# An antibody against a SnoaL-like domain from Nocardia

This site on a Nocardia SnoaL-like domain-containing protein poses a mixed chemical problem. An alanine-rich helix offers a shallow, greasy surface, while the neighbouring loops and strands present acidic side chains and exposed backbone. A binder must cover the first without leaving the polar groups unpartnered.

Target sequence: MSAISATDLGHRMHQAFNERDIDAIDTIFAPDFYSHPLDAGRDALKAAWKAIGNMYPEARTVVDHVFANGDTVALRATVHGLAPGQPSTLLEMFRVADGRIAEIWGAQTGSADT

Starting antibody Fv: VH: QVQLVQSGAEVKKPGSSVKVSCKASGGTFSSSELSWVRQAPGQGLEWMGWILKSLNMKNYAQKFQGRVIITADESSNTAYMELNSLKSEDTAVYYCAKVRYGYDRETRSSDEEIDVIWGQGTMVTVSS VL: DIVLTQTPLSLPVSLGDQASISCRSSQSLVDDDLMEYLHWYLQKPGQSPKLLIYKVSNRASGVPDRFSGSGSGTDFTLKISRVEAEDLGVYFCSQSLFMGPITFGAGTKLELK

This is the structural model for those sequences.
């Protein structure tokens, strides 16, 4: 996987979330995809995107930086619309296999508890 | 198998606050979401909110917005629900509940099984 | 918000009877936004709820095959083919997506005549 192709998956993932394109998940994520922050697979990810979009209609992400080394991608994104006037930082790292995201790690700065 | 053990019953005066704990045992407190649900005597179940600590995300039911604070401490495998400005109508059993998905990390597969693990409940009585 | 309406609210039975409990959703659960994450719980007196059926028709681990769930869209049903004493209690339907709010029906009390 070239660095350009791997970084494109990072952009495509966030674009699909912003567009509420749940069907894109099957083309972006591997069938055996695992999310460490969710402790769940691809079907749970679809449910989560639907729920978040319904609860937070203004939720959007902006990819600020994306880097790749081989099949591993790291990115930083800004998350808007989860809390009024309080964007947060999302750090993600994912592994690419067979042109799709196979595994993701992530952490998000605290934005919701006061 | 993860088990959820909650703190003991409490008797509170109107206007005070209560903080109920929910400790995971028999496993690690993982990334899975954890919800708080209450049940007034003789009444149905009412969702209060959830936390996903791995991503620092929370959501509260509108009825409780501004009065409820849900937190989690990964180092102690414990989640907390604090309810402020208590009224007699807040008398209820408070439950924590955790959803587990059937992803098998060793085989890298998901079998779509869903399980929900409930704490034993904590009775909170609000009376003058 | 989704409203779940259960009928009946009280269901008196004799042991060995067939029992049927209805849950109606205010919105169709087959729409792309909601998926059919419709579940059934049993709560016995003094106990926490226990999951019986998840995603309409799947029995949770250890649940006897006399319990079955069915339905689609707005109409969902829990059936007990032969009621046993251990089945008495309050049954709730529930809807939730992962990371979504949780909605519960008001409950159906299954009790002896």

All structures and binding changes here are computational predictions, not observations. HC and LC mark the antibody's heavy and light chains, each numbered sequentially; unmarked residues belong to the target. Each mutant is compared with the template, the best design so far.

## The helix face and its borders

Q: HC leucine 55 to phenylalanine, HC tyrosine 103 to phenylalanine and LC phenylalanine 98 to serine replace contacts with Pro37, Ala107 and Gln108; residues 32–34 and Gly41; and Leu38, Ala44 and Ala48, respectively. Is this a stronger or weaker candidate?

A: Far weaker, the prediction suggests. HC Phe103 lacks the hydroxyl that bonded Asp32's backbone, HC Phe55 keeps only Pro37, and LC Ser98 merely grazes the helix. Both polar and greasy losses probably matter.

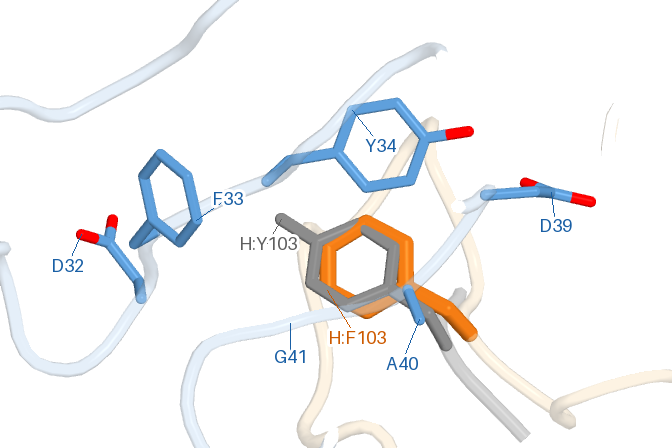
HC tyrosine 103 to phenylalanine near Asp32 and Tyr34, with old side chains gray, new ones orange and target residues blue. These views use one predicted model apiece and draw its polar contacts as dashes; some don't hold up in repeat predictions, and the text doesn't count them.

Q: Do HC serine 31 to threonine, serine 32 to glycine, arginine 108 to glycine and serine 109 to arginine loosen the hold? HC Ser31 rests on Pro37, the other serines contribute little, and HC Arg108 pairs with Asp32 and Glu103 near Arg95.

A: No, the predicted hold is firmer, and this becomes the template. The pose shifts: HC Thr31 meets Asp39, HC Arg109 pairs with Asp43, and HC Ser110 bonds Gly41 and Asp43. Moving the positive charge away from Arg95 may help.

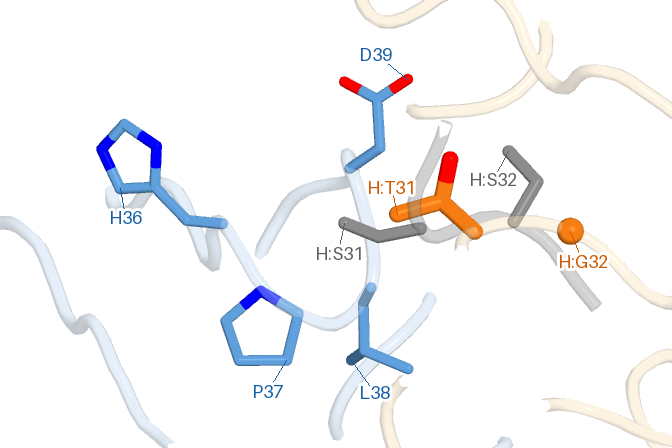
HC serine 31 to threonine and serine 32 to glycine beside Pro37 and Asp39.

Q: Is a mutant with HC asparagine 56 to serine, tyrosine 101 to arginine and serine 110 to alanine, plus LC phenylalanine 98 to tyrosine, preferred? The originals respectively bond Gln108, graze Asp39, bond Gly41 and Asp43, and cover Leu38 and the helix.

A: No, the template is predicted to bind far better. HC Ser56 keeps its bond, but HC Ala110 loses the hydrogen bonds and LC Tyr98 leaves Leu38, two plausible causes.

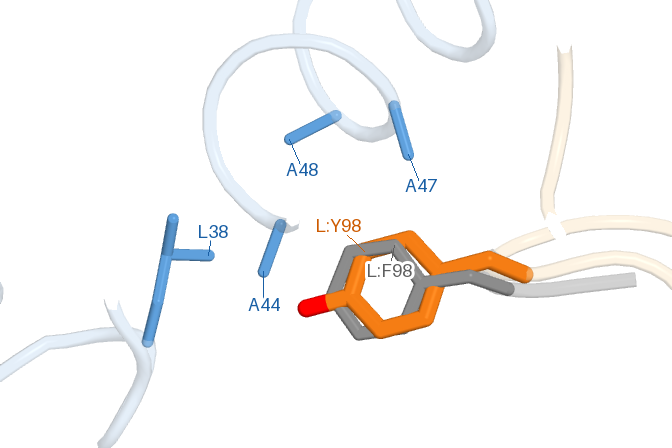
LC phenylalanine 98 to tyrosine near Leu38, Ala44, Ala47 and Ala48.

## CDR-H2 and its neighbouring loops

Q: Do HC serine 54 to phenylalanine, asparagine 56 to leucine, methionine 57 to tyrosine and serine 110 to valine favour binding? HC Met57 touches Ile52 and Tyr56; the others hydrogen-bond to Pro37, Gln108, and Gly41 with Asp43.

A: They strongly disfavour it in the model. HC Phe54 reaches Gly106 and Ala107, and HC Tyr57 reaches Leu82, but those hydrogen bonds vanish. Extra packing apparently cannot repay them.

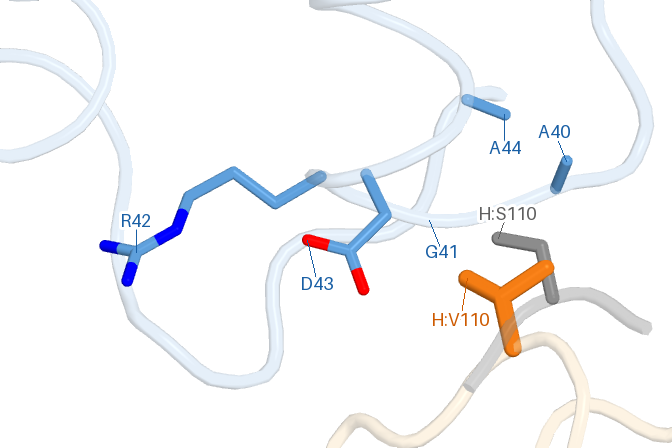
HC serine 110 to valine beside Ala40, Gly41 and Asp43.

Q: What follows from HC isoleucine 51 to leucine, serine 54 to phenylalanine and arginine 105 to phenylalanine? The isoleucine makes no lasting contact, the serine bonds Pro37, and the arginine brushes Asp32.

A: Reduced predicted binding. HC Phe54 gains Leu90, Gly106 and Ala107, and HC Phe105 meets His36. However, the Pro37 bond from HC 54 goes, as do HC Tyr103's backbone bonds in the shifted pose, perhaps outweighing the gains.

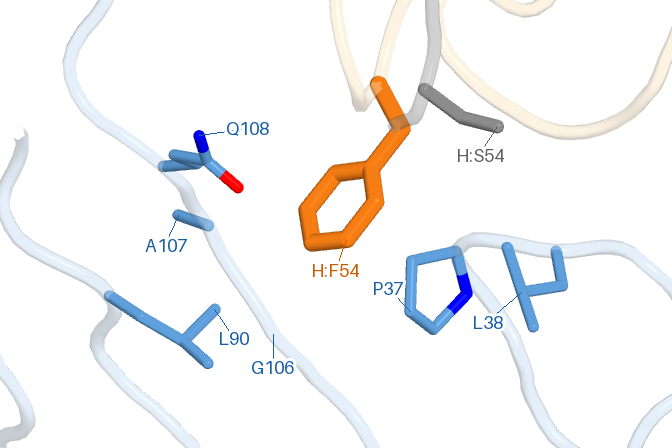
HC serine 54 to phenylalanine among Pro37, Leu90 and Ala107.

Q: With only HC glycine 108 to serine, LC methionine 35 to glutamine and LC phenylalanine 98 to glutamine, does binding stay the same? The glycine skims Asp43; both LC residues lie against the helix.

A: No, it is expected to decrease. The pose moves, and LC Gln98 bonds Leu38's backbone, but LC Gln35 hardly reaches the target. Polar amides probably suit these alanines poorly.

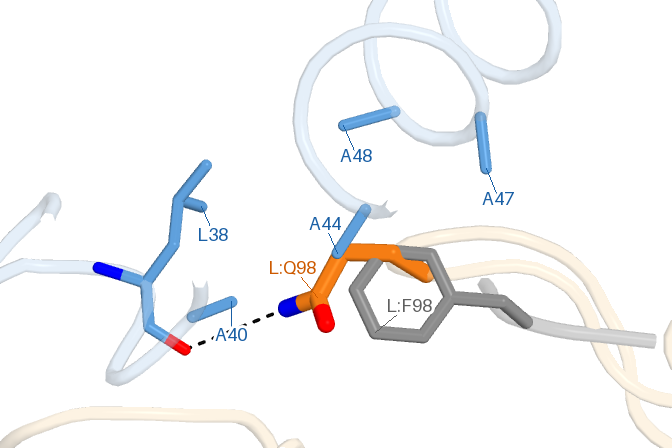
LC phenylalanine 98 to glutamine near Leu38, Ala44 and Ala48.

## CDR-H3 and the acidic rim

Q: Do HC threonine 31 to valine, arginine 109 to lysine and serine 110 to threonine make a stronger or weaker candidate? These positions touch Asp39, pair with Asp43, and bond Gly41 and Asp43.

A: Weaker, by prediction. HC Val31 and HC Thr110 preserve their contacts, while HC Lys109 loses the salt bridge, the likeliest cause. Charge alone may not substitute for arginine's reach and forked tip.

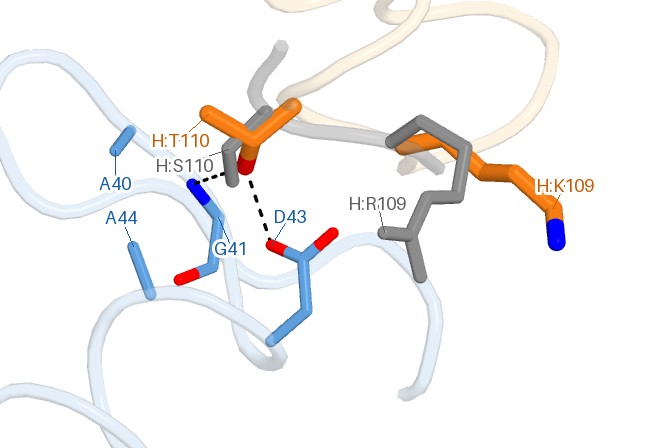
HC arginine 109 to lysine and serine 110 to threonine near Gly41 and Asp43.

Q: Do HC lysine 58 to methionine, HC glycine 108 to leucine and LC leucine 34 to glycine reduce the hold? All three touch only lightly, around Met55, Asp43 and Lys50 respectively.

A: Yes, the computed hold drops sharply. HC Leu108 reaches Arg95 and Glu103, but the pose shifts and HC Tyr103 loses its Asp32 and Phe33 bonds. Bulk at HC 108 may displace the loop.

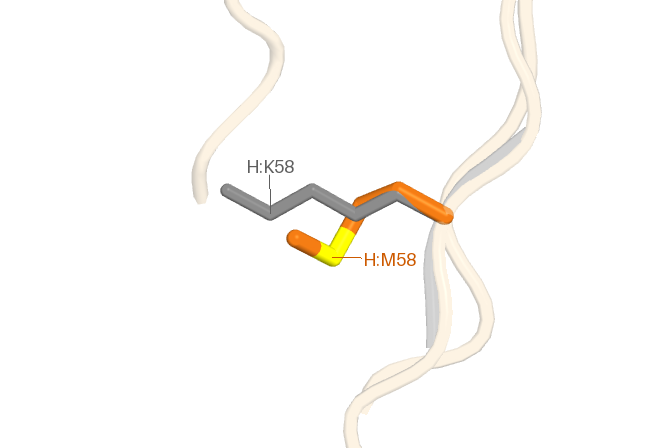
HC lysine 58 to methionine, with the old binder laid onto the new pose and no target residue close enough to draw.

Q: Is a mutant with HC tryptophan 50 to phenylalanine, leucine 55 to phenylalanine and serine 110 to histidine, plus LC leucine 34 to isoleucine, preferred? The originals respectively contact Met55, Leu38, residues 40, 41 and 43, and, faintly, Lys50.

A: No, the model prefers the template. Both phenylalanines maintain the packing, but HC His110 loses the serine's hydrogen bonds, perhaps because its ring is too large.

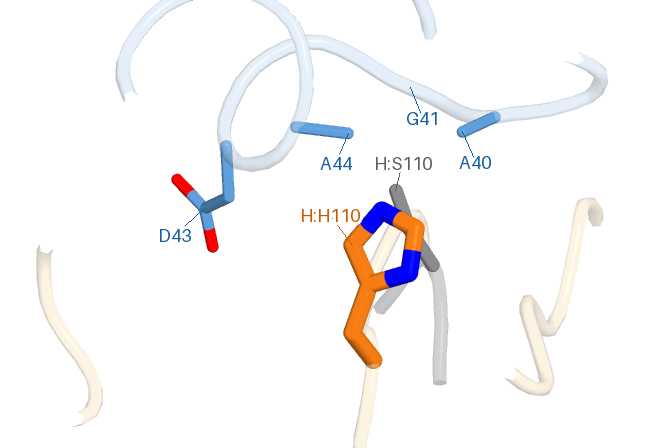
HC serine 110 to histidine near Ala40, Gly41 and Asp43.

Q: Do HC serine 30 to tyrosine, tyrosine 101 to glutamate and glutamate 112 to glycine favour or disfavour binding? Only HC Tyr101 touches the target, glancing off Asp39.

A: They favour predicted binding, giving a new template. In a shifted pose, HC Glu101 rests on Ala40 and bonds Tyr34, Asp39 and Gly41, each bond involving backbone. This network may explain how an acid suits an acidic neighbourhood, though removing HC Glu112's charge could also help.

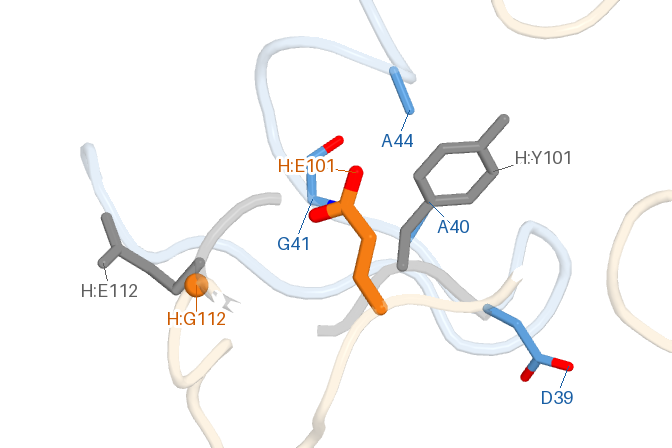
HC tyrosine 101 to glutamate and glutamate 112 to glycine with Asp39, Ala40 and Gly41, the old binder laid onto the new pose.

Q: What comes of HC leucine 52 to glycine, glycine 108 to tyrosine and arginine 109 to tyrosine? The leucine brushes Pro37 and Leu38, the glycine now bonds Arg95, and the arginine now pairs with Asp32.

A: Greatly reduced predicted binding. The model cannot place this mutant reliably, so crowding and a lost salt bridge are only guesses.

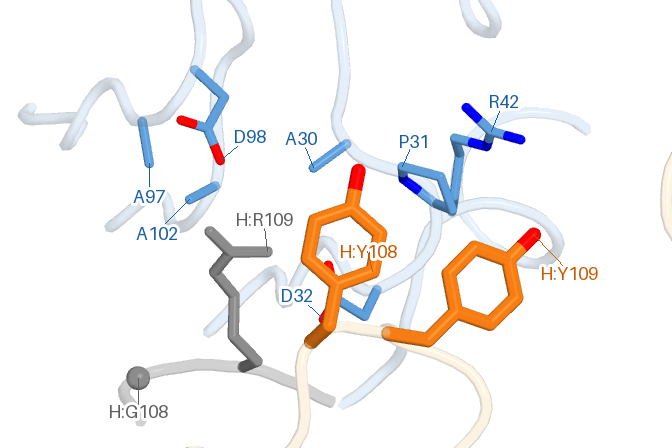
HC glycine 108 to tyrosine and arginine 109 to tyrosine near Asp32 and Ala102, laid onto the template's pose.

## The contacts around Asp32 and Asp39

Q: With only HC asparagine 56 to glycine, valine 99 to arginine and serine 110 to glycine, is binding unchanged? The asparagine skims residues 108–110, the valine has no steady partner, and the serine now touches Tyr34 and bonds Asp32 through its backbone.

A: No, it is predicted to increase, and this mutant becomes the template. HC Gly110 keeps the backbone bond, which needs no side chain. HC Arg99 approaches Asp39, perhaps adding attraction, but the contacts offer no clear explanation.

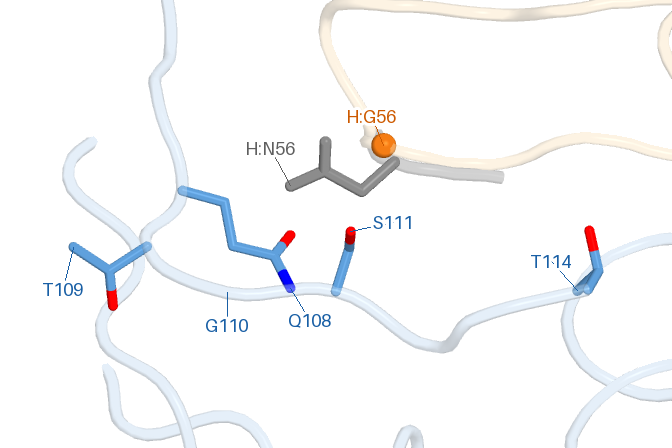
HC asparagine 56 to glycine near Gln108, Gly110 and Ser111.

Q: Do HC leucine 52 to valine, HC glycine 108 to proline and LC tyrosine 37 to asparagine strengthen or weaken the candidate? The leucine grazes Pro37 and Leu38; the others bond Arg95 and Asp43.

A: Neither; it seems equivalent in the model, and the template stays. Both bonds go, along with HC Gly110's, but new bonds from HC Gly56 to Ala112 and HC Lys58 to Thr114 may compensate.

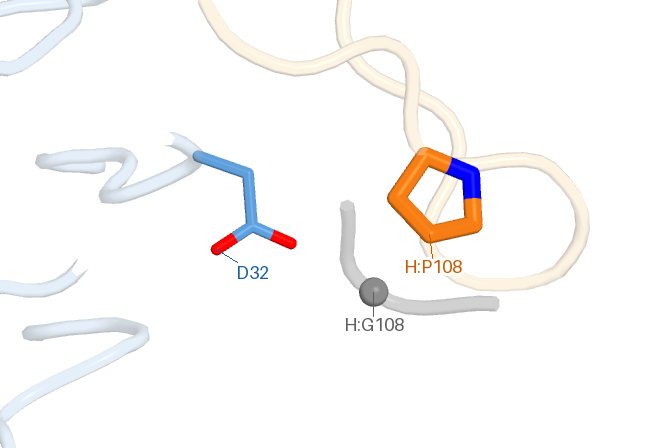
HC glycine 108 to proline near Asp32, with the old binder laid onto the new pose.

Q: Do HC leucine 55 to phenylalanine, arginine 100 to glycine and glutamate 101 to leucine loosen the hold? These residues touch Leu38, brush Asp39, and bond Asp39 and Gly41.

A: Yes, the predicted hold is much weaker. HC Phe55 adds Pro37, but HC Leu101 keeps only Ala40, and the shifted pose loses HC Lys98's salt bridge to Asp39. Dismantling this polar network is probably costly.

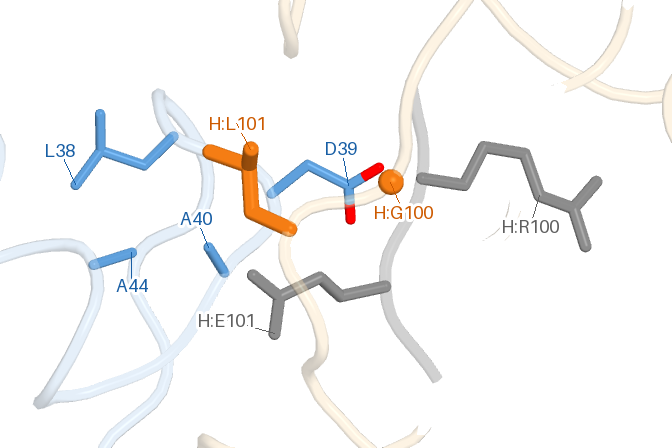
HC arginine 100 to glycine and glutamate 101 to leucine near Asp39 and Ala40, the old binder laid onto the new pose.

## What the target wants

The best design combines the three adopted sets of mutations, ending with the one that brings HC Gly56, Arg99 and Gly110. It is predicted to bind far better than the start, with a confidently modelled interface.

Final sequence: VH: QVQLVQSGAEVKKPGSSVKVSCKASGGTFYTGELSWVRQAPGQGLEWMGWILKSLGMKNYAQKFQGRVIITADESSNTAYMELNSLKSEDTAVYYCAKRREGYDRETGRGDGEIDVIWGQGTMVTVSS VL: DIVLTQTPLSLPVSLGDQASISCRSSQSLVDDDLMEYLHWYLQKPGQSPKLLIYKVSNRASGVPDRFSGSGSGTDFTLKISRVEAEDLGVYFCSQSLFMGPITFGAGTKLELK

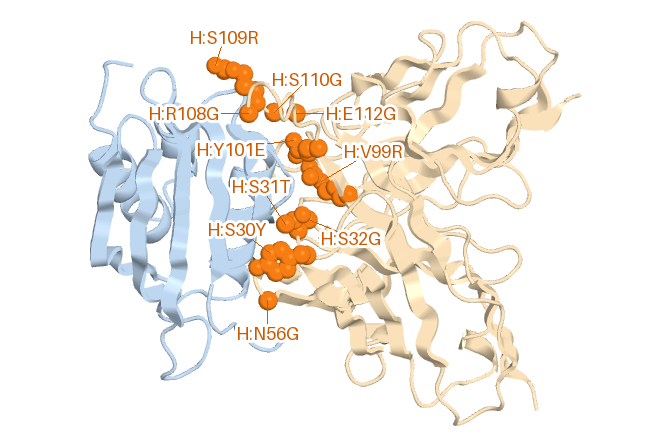
The final complex, target pale blue and binder pale orange, with side chains that differ from the start as orange spheres.

Because mutations come in groups, individual preferences remain inferences. The predictions favour nonpolar cover for Leu38 and the helix: LC Phe98, Leu97 and Met99, with HC Trp50, Leu55 and Met57. They favour precise polar partners around it: HC Ser54 for Pro37's backbone, HC Glu101 for the Asp39–Gly41 backbone, HC Tyr103 for His36 and Glu103, and HC Lys98 and Arg109 for Asp39 and Asp32. Compact residues suit HC 108 and 110.

They disfavour polar replacements at LC 98, phenylalanine at HC 54 or 55, bulk at HC 108 or 110, and trading hydrogen bonds for extra greasy contact.